The target is a DUF5776 domain-containing protein from Levilactobacillus brevis, possibly just one domain of it. The site in question spans several strands and their neighbouring loops, mixing aromatic, aliphatic and polar side chains.

Target sequence: MYRDVQFTKQNRRHWYQRQPQTKRPQFVVTGYARTKAGTLRYQIHDVNHHSATDGQRGYITANSKFVMPTYYQTAPKRIKVISPHGVNAYRQINLTQKKRHYRVGTTITVKAIKSYHLTTRLVLSNGTYVTANKILVAKK

The binder is a nanobody (VHH) with this starting sequence: QVQLQESGGGLVQAGGSLRLSCAASGNLFSLFEIGWYRQAPGKEREFVAAIYNNGRAYYADSVKGRFTISRDNAKNTVYLQMNSLKPEDTAVYYCASGDPQYWGQGTQVTVSS

Predicted starting complex, target first:
Amino acid sequence: MYRDVQFTKQNRRHWYQRQPQTKRPQFVVTGYARTKAGTLRYQIHDVNHHSATDGQRGYITANSKFVMPTYYQTAPKRIKVISPHGVNAYRQINLTQKKRHYRVGTTITVKAIKSYHLTTRLVLSNGTYVTANKILVAKK
Amino acid sequence: QVQLQESGGGLVQAGGSLRLSCAASGNLFSLFEIGWYRQAPGKEREFVAAIYNNGRAYYADSVKGRFTISRDNAKNTVYLQMNSLKPEDTAVYYCASGDPQYWGQGTQVTVSS
Repeated sequence: MYRDVQFTKQNRRHWYQRQPQTKRPQFVVTGYARTKAGTLRYQIHDVNHHSATDGQRGYITANSKFVMPTYYQTAPKRIKVISPHGVNAYRQINLTQKKRHYRVGTTITVKAIKSYHLTTRLVLSNGTYVTANKILVAKK
Repeated sequence: QVQLQESGGGLVQAGGSLRLSCAASGNLFSLFEIGWYRQAPGKEREFVAAIYNNGRAYYADSVKGRFTISRDNAKNTVYLQMNSLKPEDTAVYYCASGDPQYWGQGTQVTVSS
């Protein structure tokens, strides 16, 4: 994380260590900026509560090799459940009215994706909804 | 593991107010939206309100304008302020997180006419 859109050693605030998908740092995007060369940067607010960086503000890369949306934005064909407690399929898009439980390691075929407020939901072939949160499910 | 604890339930007269609290431990508070759900006797659990880690909130139509969800990042706590309570709001209220796969124990809210 950097204090300015031009990334230099002098303006670096923090270096986030590489982490498994279930432990990756979380950020709220508060704005966008471009360098003189046109490179996109995300202006962020660190929301990793109980960390040394919690509440800090700065700029991070917009490079998809290093940052990604928390929820899938396009429907993967299949997902694997990576949550240790599993995930549920629900009849309602707000994830109520449980229909089925899927254990960790289960592969699920996805038919569609729908937006729901600031999230997305995966739609299964039977019309039920599952979380699209990358902390809980991984594209296969 | 991460835990969720509800408090603040009780008996209240119709038209009254009540504030529920949900204390979240671990990293649930920062990683997921936190929401309130309720279940009346003989009914299925229904969504009430949720709040994102950036403070944006959304509500079920049945509670819009009467209930307000909020968060206190210093205390890792989410609140549900319930105003203009009706007997139809009588239920066990659950705090939930992890879209949602983690649930609290529930707190009873009873609204008398």

Residues are numbered sequentially along each chain, not by an antibody scheme. Every structure and every change in binding here is computed, not measured. Each round makes substitutions in the reference, the best design so far. The first reference is the starting design, which has no reliably modelled pose.

## Round 1

Does the S30F/Y52E variant gain or lose predicted affinity for the target? It loses affinity. Binder position 30 in CDR1 gains an aromatic ring, while position 52 in CDR2 trades one for a negative charge. Neither design docks convincingly, so contacts cannot explain the loss.

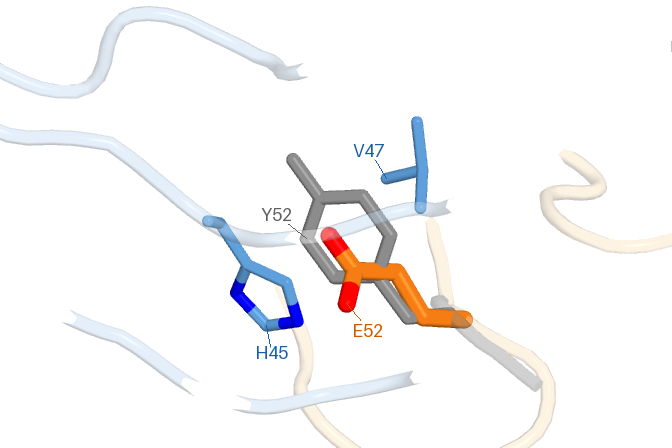
Y52E near target His45 and Val47, with the old side chain gray, the new one orange and target residues blue. These views use one predicted model apiece and draw its polar contacts as dashes; the discussion ignores those that don't recur across predictions.

## Round 2

If the Y102S variant were made, would it lose grip on the target? No, its predicted grip would tighten greatly. The binder now settles into a credible pose, yet Ser102 in CDR3 makes no lasting target contact, so the benefit may be indirect. Y102S is carried into the new reference.

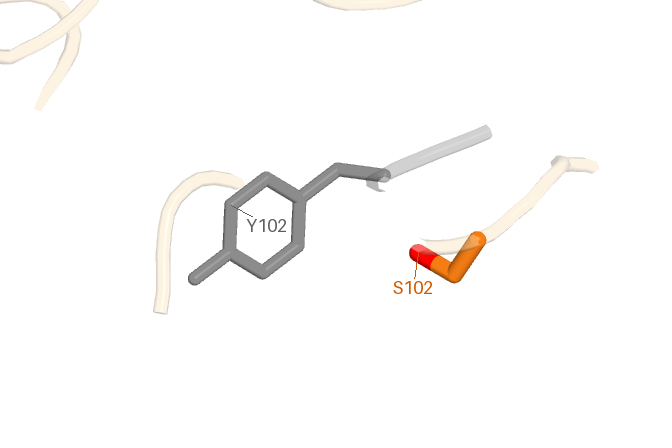
Y102S, with no target residue close enough to be drawn.

## Round 3

In which direction does Q101L shift predicted affinity? Sharply downward. Binder Gln101 in CDR3 only grazes target Ser83, His85, Gly86 and Leu136, and with leucine there no dependable pose remains. Such light contacts do not account for so large a drop.

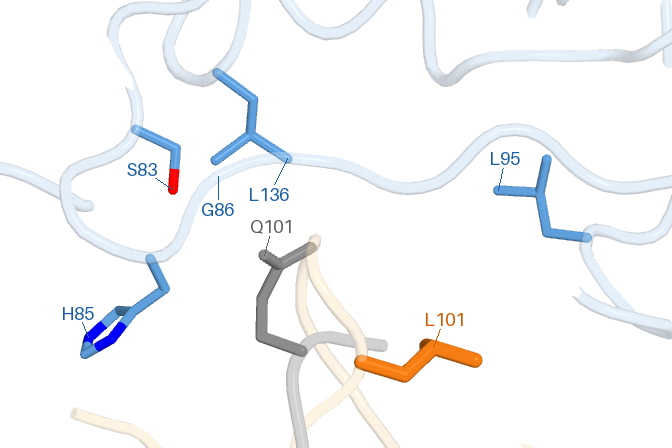
Q101L, with target Ser83, His85, Gly86, Leu95 and Leu136.

## Round 4

Gain, loss or no change from L28I/S30L/S102Y? A large predicted loss. Binder positions 28 and 30 in CDR1 make no consistent contact before or after, while Tyr102 lies against target His85. The pose shifts, adding contacts with target Ile135 and Tyr90 but separating binder Phe32 from target Tyr71 and binder Tyr52 from target His117. That trade may be unfavorable, though no single substitution can be blamed.

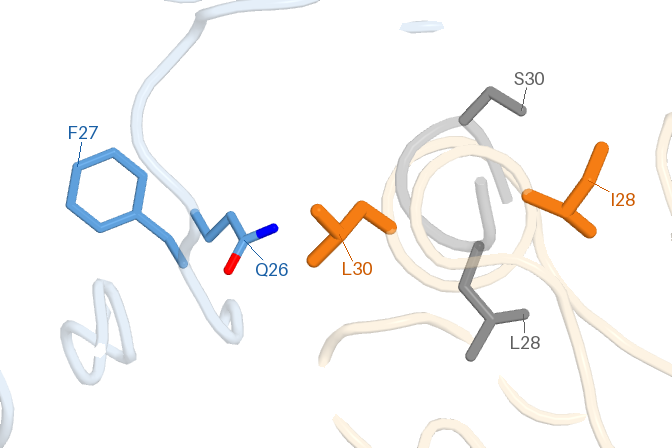
S30L and L28I, with target Gln26 and Phe27.

## Round 5

Does F29Y/R56N/Y58V do anything to binding at all? Yes, it is predicted to weaken it greatly. Binder Phe29 has no stable contact to lose, but in CDR2, Arg56 rests on target Leu118 and Tyr58 on target Tyr116 and His117. The variant has no reliable pose, perhaps because the shorter side chains cannot cover that loop.

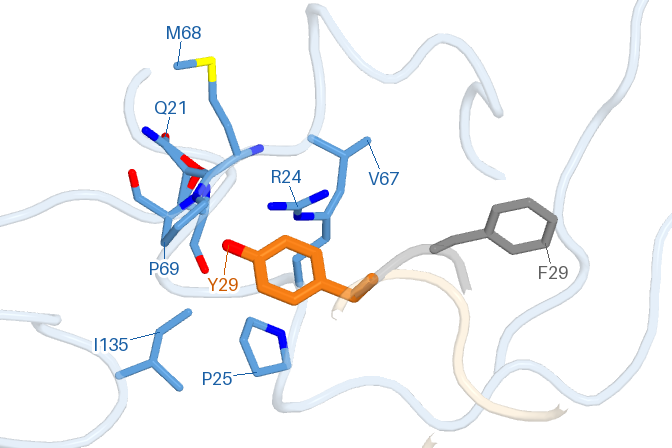
F29Y, with nearby target residues including Pro25, Met68, Pro69 and Ile135.

## Round 6

With N27L, is binding to the target tightened or loosened? Much loosened, by the look of the prediction. Binder Asn27 in CDR1 has no regular partner, whereas Leu27 meets target Tyr32, Ala33 and Arg34 in a shifted pose. The added hydrophobic side chain may draw the binder into a poorer arrangement.

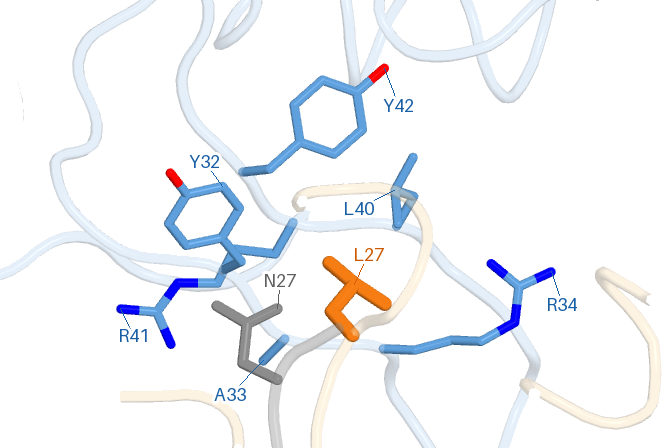
N27L, with target residues including Tyr32, Ala33 and Arg34.

## Round 7

Does the Y58F/P100N/Q101L variant gain or lose predicted affinity? It gains affinity. As the pose shifts, the binder's ring at 58 moves from target Tyr116 and His117 to His117 and Leu118. In CDR3, Pro100, which only brushes target Tyr90, gives way to an asparagine that hydrogen-bonds to the backbone of target Asn94 and Leu95, something proline cannot do. Binder Leu101 makes a hydrophobic contact with target Leu136.

Binder Phe47 also reaches target His117, while binder Tyr52 loses a hydrogen bond to the backbone of target Leu118. Since Q101L does badly alone, its effect seems to depend on its companions. All three substitutions enter the reference.

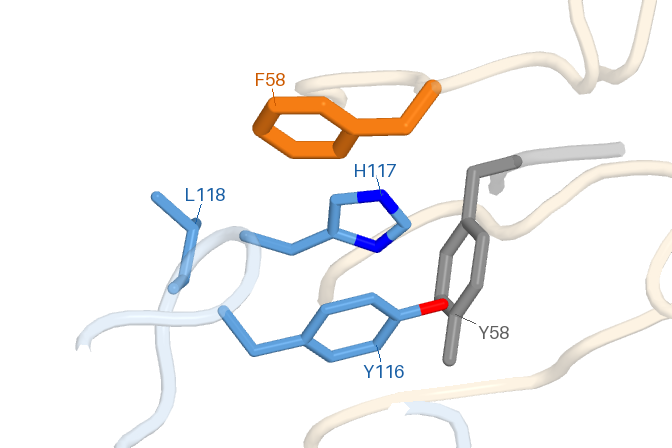
Y58F, with target Tyr116, His117 and Leu118.

## Round 8

Would the N53D/S102Y variant lose grip on the target? No, its predicted grip would tighten. Binder Asn53 in CDR2 hardly reaches target Met68, but Asp53 hydrogen-bonds to target His45 and sits against His45 and His49. Histidines can suit a carboxylate, which may offset the like charge of nearby target Asp54. The restored binder Tyr102 rests on target His85.

The pose moves again, bringing binder Leu28 to target Asn48 and His49 and binder Phe29 to target Ile135. Binder Asp99 gives up a salt bridge with target Arg121 and a hydrogen bond to target Asn133. Both substitutions join the reference and share the credit.

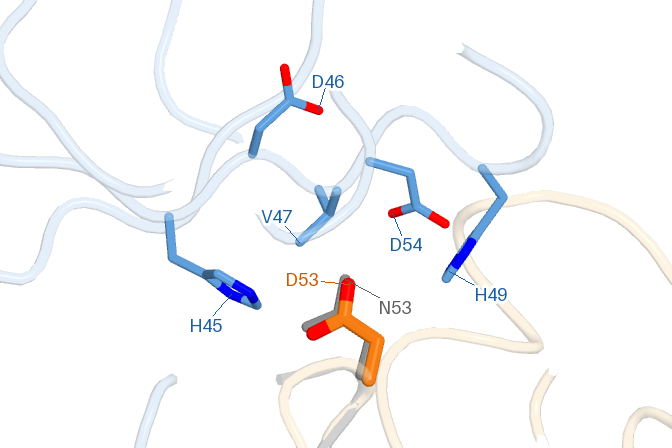
N53D, with target His45, Asp46, Val47, His49 and Asp54.

## Round 9

Which way does L28D shift affinity? Neither way; predicted affinity is about the same. Binder Leu28 lies along target Val47, Asn48 and His49, with its backbone hydrogen-bonded to His49, while Asp28 keeps no lasting contact. Those contacts therefore look dispensable. The reference keeps leucine.

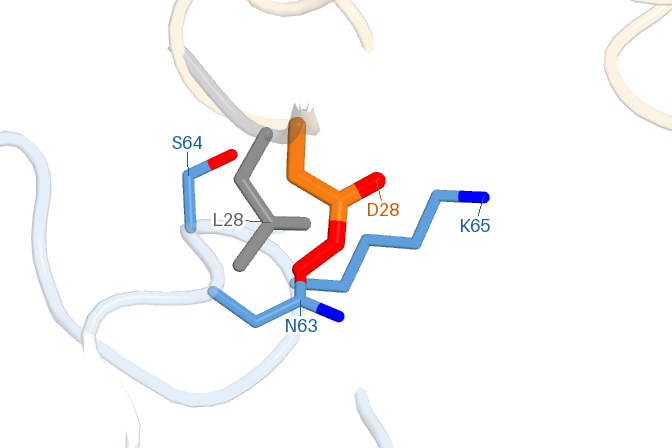
L28D, with target Asn63, Ser64 and Lys65.

## Round 10

Gain, loss or no change from L28I? Essentially no predicted change. Binder Ile28 retains the contacts with target Val47 and His49 and the backbone hydrogen bond, dropping only Asn48. Position 28 again appears tolerant, and the reference stands.

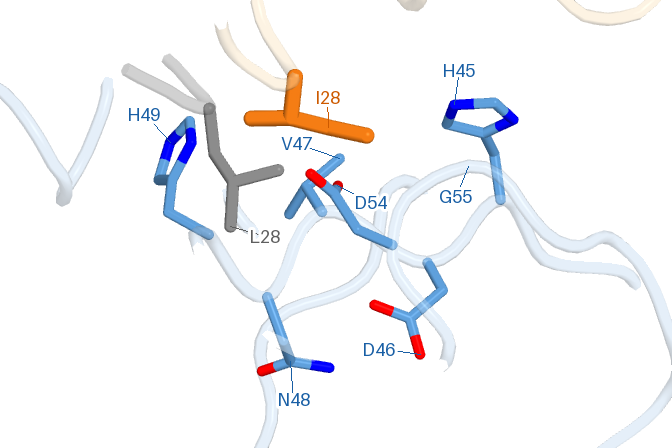
L28I, with target residues including Val47, Asn48 and His49.

## Round 11

Does F32H/D99Y do anything to binding? Yes, it weakens predicted binding severely. Binder Phe32 in CDR1 nestles against target Val28, Val47 and Tyr71, and binder Asp99 in CDR3 hydrogen-bonds to target Tyr71 and Thr131. The variant has no trustworthy pose. Histidine may be too polar for the valines, or tyrosine too bulky for the aspartate's place; this round cannot separate the two.

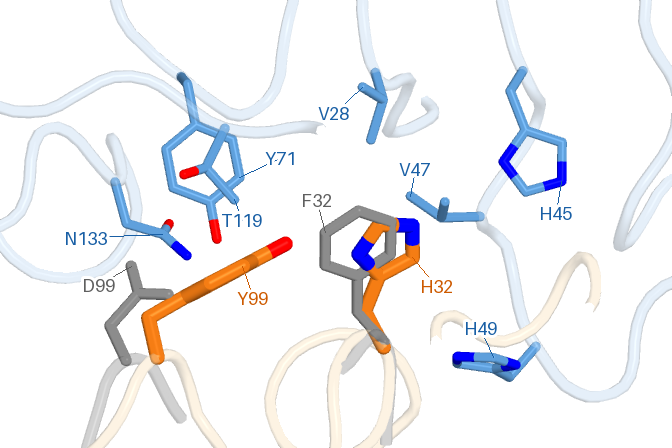
D99Y and F32H, with target residues including Val28, Val47 and Tyr71.

## Round 12

With F58Q, is binding tightened or loosened? Greatly loosened, according to the prediction. Binder Phe58 covers target His117 and Leu118. Gln58 hydrogen-bonds to target Tyr116 and His117 but leaves Leu118, and the shifted pose costs CDR1 its contacts with target Asn48, His49 and Ile135. Hydrogen bonds seem a poor replacement for a broad aromatic face here.

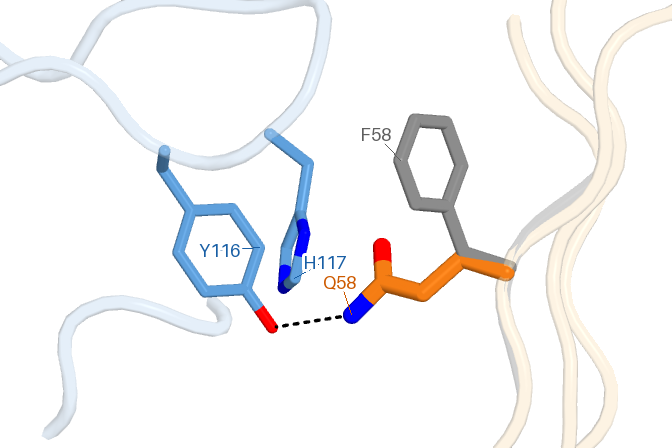
F58Q, with target Tyr116 and His117.

## Round 13

Does the L28E/F29H/F58D variant gain or lose predicted affinity? It loses a great deal. In a shifted pose, binder Glu28 no longer holds the target's Val47 to His49 loop, and binder His29 lacks the contacts of Phe29 with target Ile135 and Leu136. Binder Asp58 still touches and hydrogen-bonds to target His117 and Leu118. Because position 28 tolerates aspartate, losing the two phenylalanines is the likelier cause.

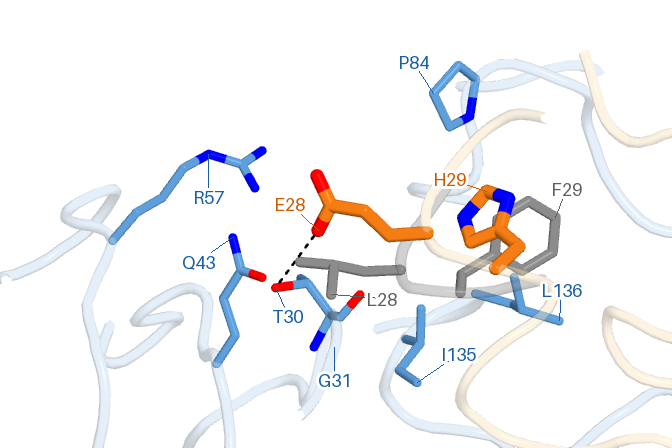
L28E and F29H, with target residues including Arg57, Ile135 and Leu136.

## Round 14

Would the D53N/N100P variant lose grip on the target? Yes, its predicted grip would loosen sharply. Binder Asn53 touches target Val47 instead of the two histidines, and binder Pro100 touches target Leu136 instead of hydrogen-bonding to the backbone of Asn94 and Leu95. The shifted pose restores the salt bridge from binder Asp99 to target Arg121, which apparently does not make up for losing both polar anchors.

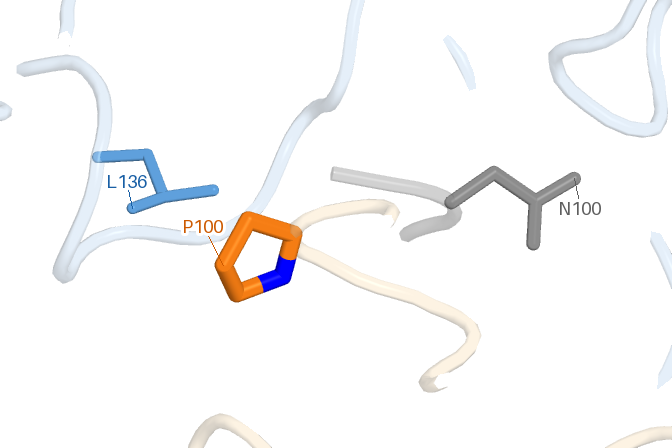
N100P, with target Leu136.

## Round 15

In which direction does D99N shift predicted affinity? Steeply downward. Binder Asn99 keeps the hydrogen bonds to target Tyr71 and Thr131 and adds one to Asn133. However, the pose shifts, parting binder Phe32 from target Val28 and binder Leu28 from target Asn48 and His49. The negative charge may help position the binder, perhaps through attraction to target Arg121 even without a salt bridge.

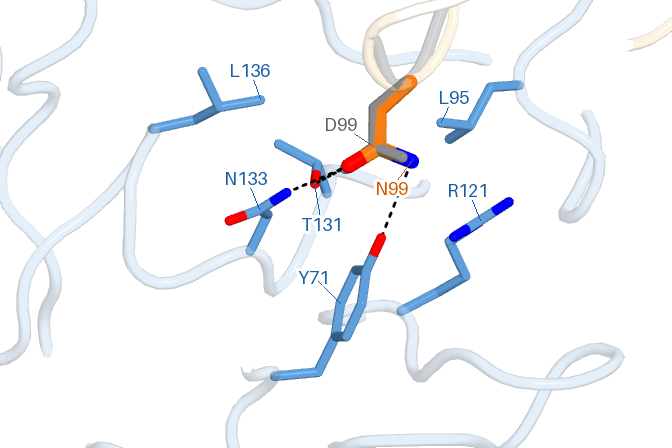
D99N, with target residues including Tyr71, Arg121, Thr131 and Asn133.

## Round 16

Gain, loss or no change from L28I/F58L? A large predicted loss. Binder Leu58 reaches target His117 but not Leu118. As the pose shifts, binder Ile28 comes away from the target and binder Phe32 leaves target Val28 and Tyr71. L28I alone is neutral, so suspicion falls on F58L, suggesting that hydrophobicity without a ring is not enough.

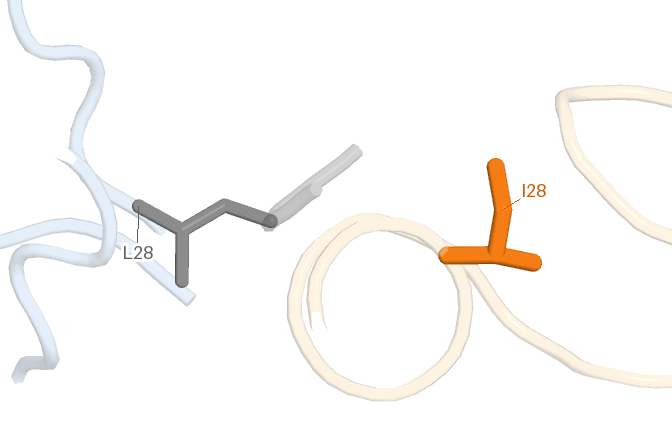
L28I, with no target residue close enough to be drawn.

## Round 17

Does Y52K/L101Y do anything to binding? Yes, it is predicted to weaken it greatly. Binder Tyr52 spreads across target His117, Leu118 and Thr119, and binder Leu101 meets target Leu136. With both replaced, no convincing pose is found. Lysine may lack the flat surface needed, or tyrosine may crowd Leu136.

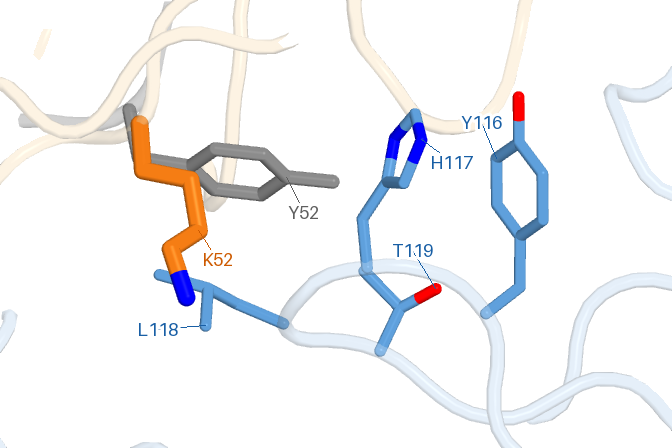
Y52K, with target Tyr116, His117, Leu118 and Thr119.

## What the target wants

The best design overall is the reference from round 8, which has a confidently modelled interface and is predicted to bind far better than the start. It carries N53D/Y58F/P100N/Q101L, with position 102 back at tyrosine.

Final sequence: QVQLQESGGGLVQAGGSLRLSCAASGNLFSLFEIGWYRQAPGKEREFVAAIYDNGRAFYADSVKGRFTISRDNAKNTVYLQMNSLKPEDTAVYYCASGDNLYWGQGTQVTVSS

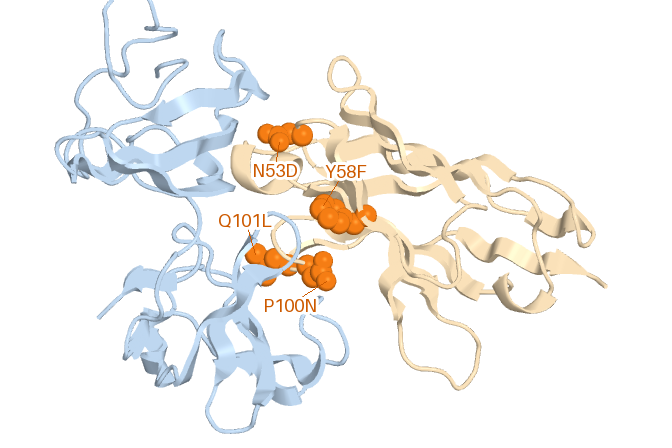
The final complex, with the target pale blue, the binder pale orange and side chains that differ from the start as orange spheres.

The predictions favor aromatic binder residues at 52 and 58 against the target's His117 and Leu118 loop, with the clearest evidence at 58. They also favor hydrophobic cover, with binder Phe32 on target Val28, Val47 and Tyr71, and binder Phe29 and Leu101 around target Ile135 and Leu136, although these are mostly tested in combination.

The favored polar anchors are binder Asp99 at target Tyr71 and Thr131, Asp53 at target His45, and Asn100 at the backbone of target Asn94 and Leu95. Only Asp99 is tested alone. The binder's framework also takes part, untested, through Tyr37 and Phe47 at target Asn94 and a salt bridge from Glu44 to target Arg91.

Binder position 28 looks forgiving, and the preferences at 101 and 102 depend on context. The predictions argue against removing the ring at 58, neutralizing Asp99, or accepting extra contacts that displace the rest of the interface.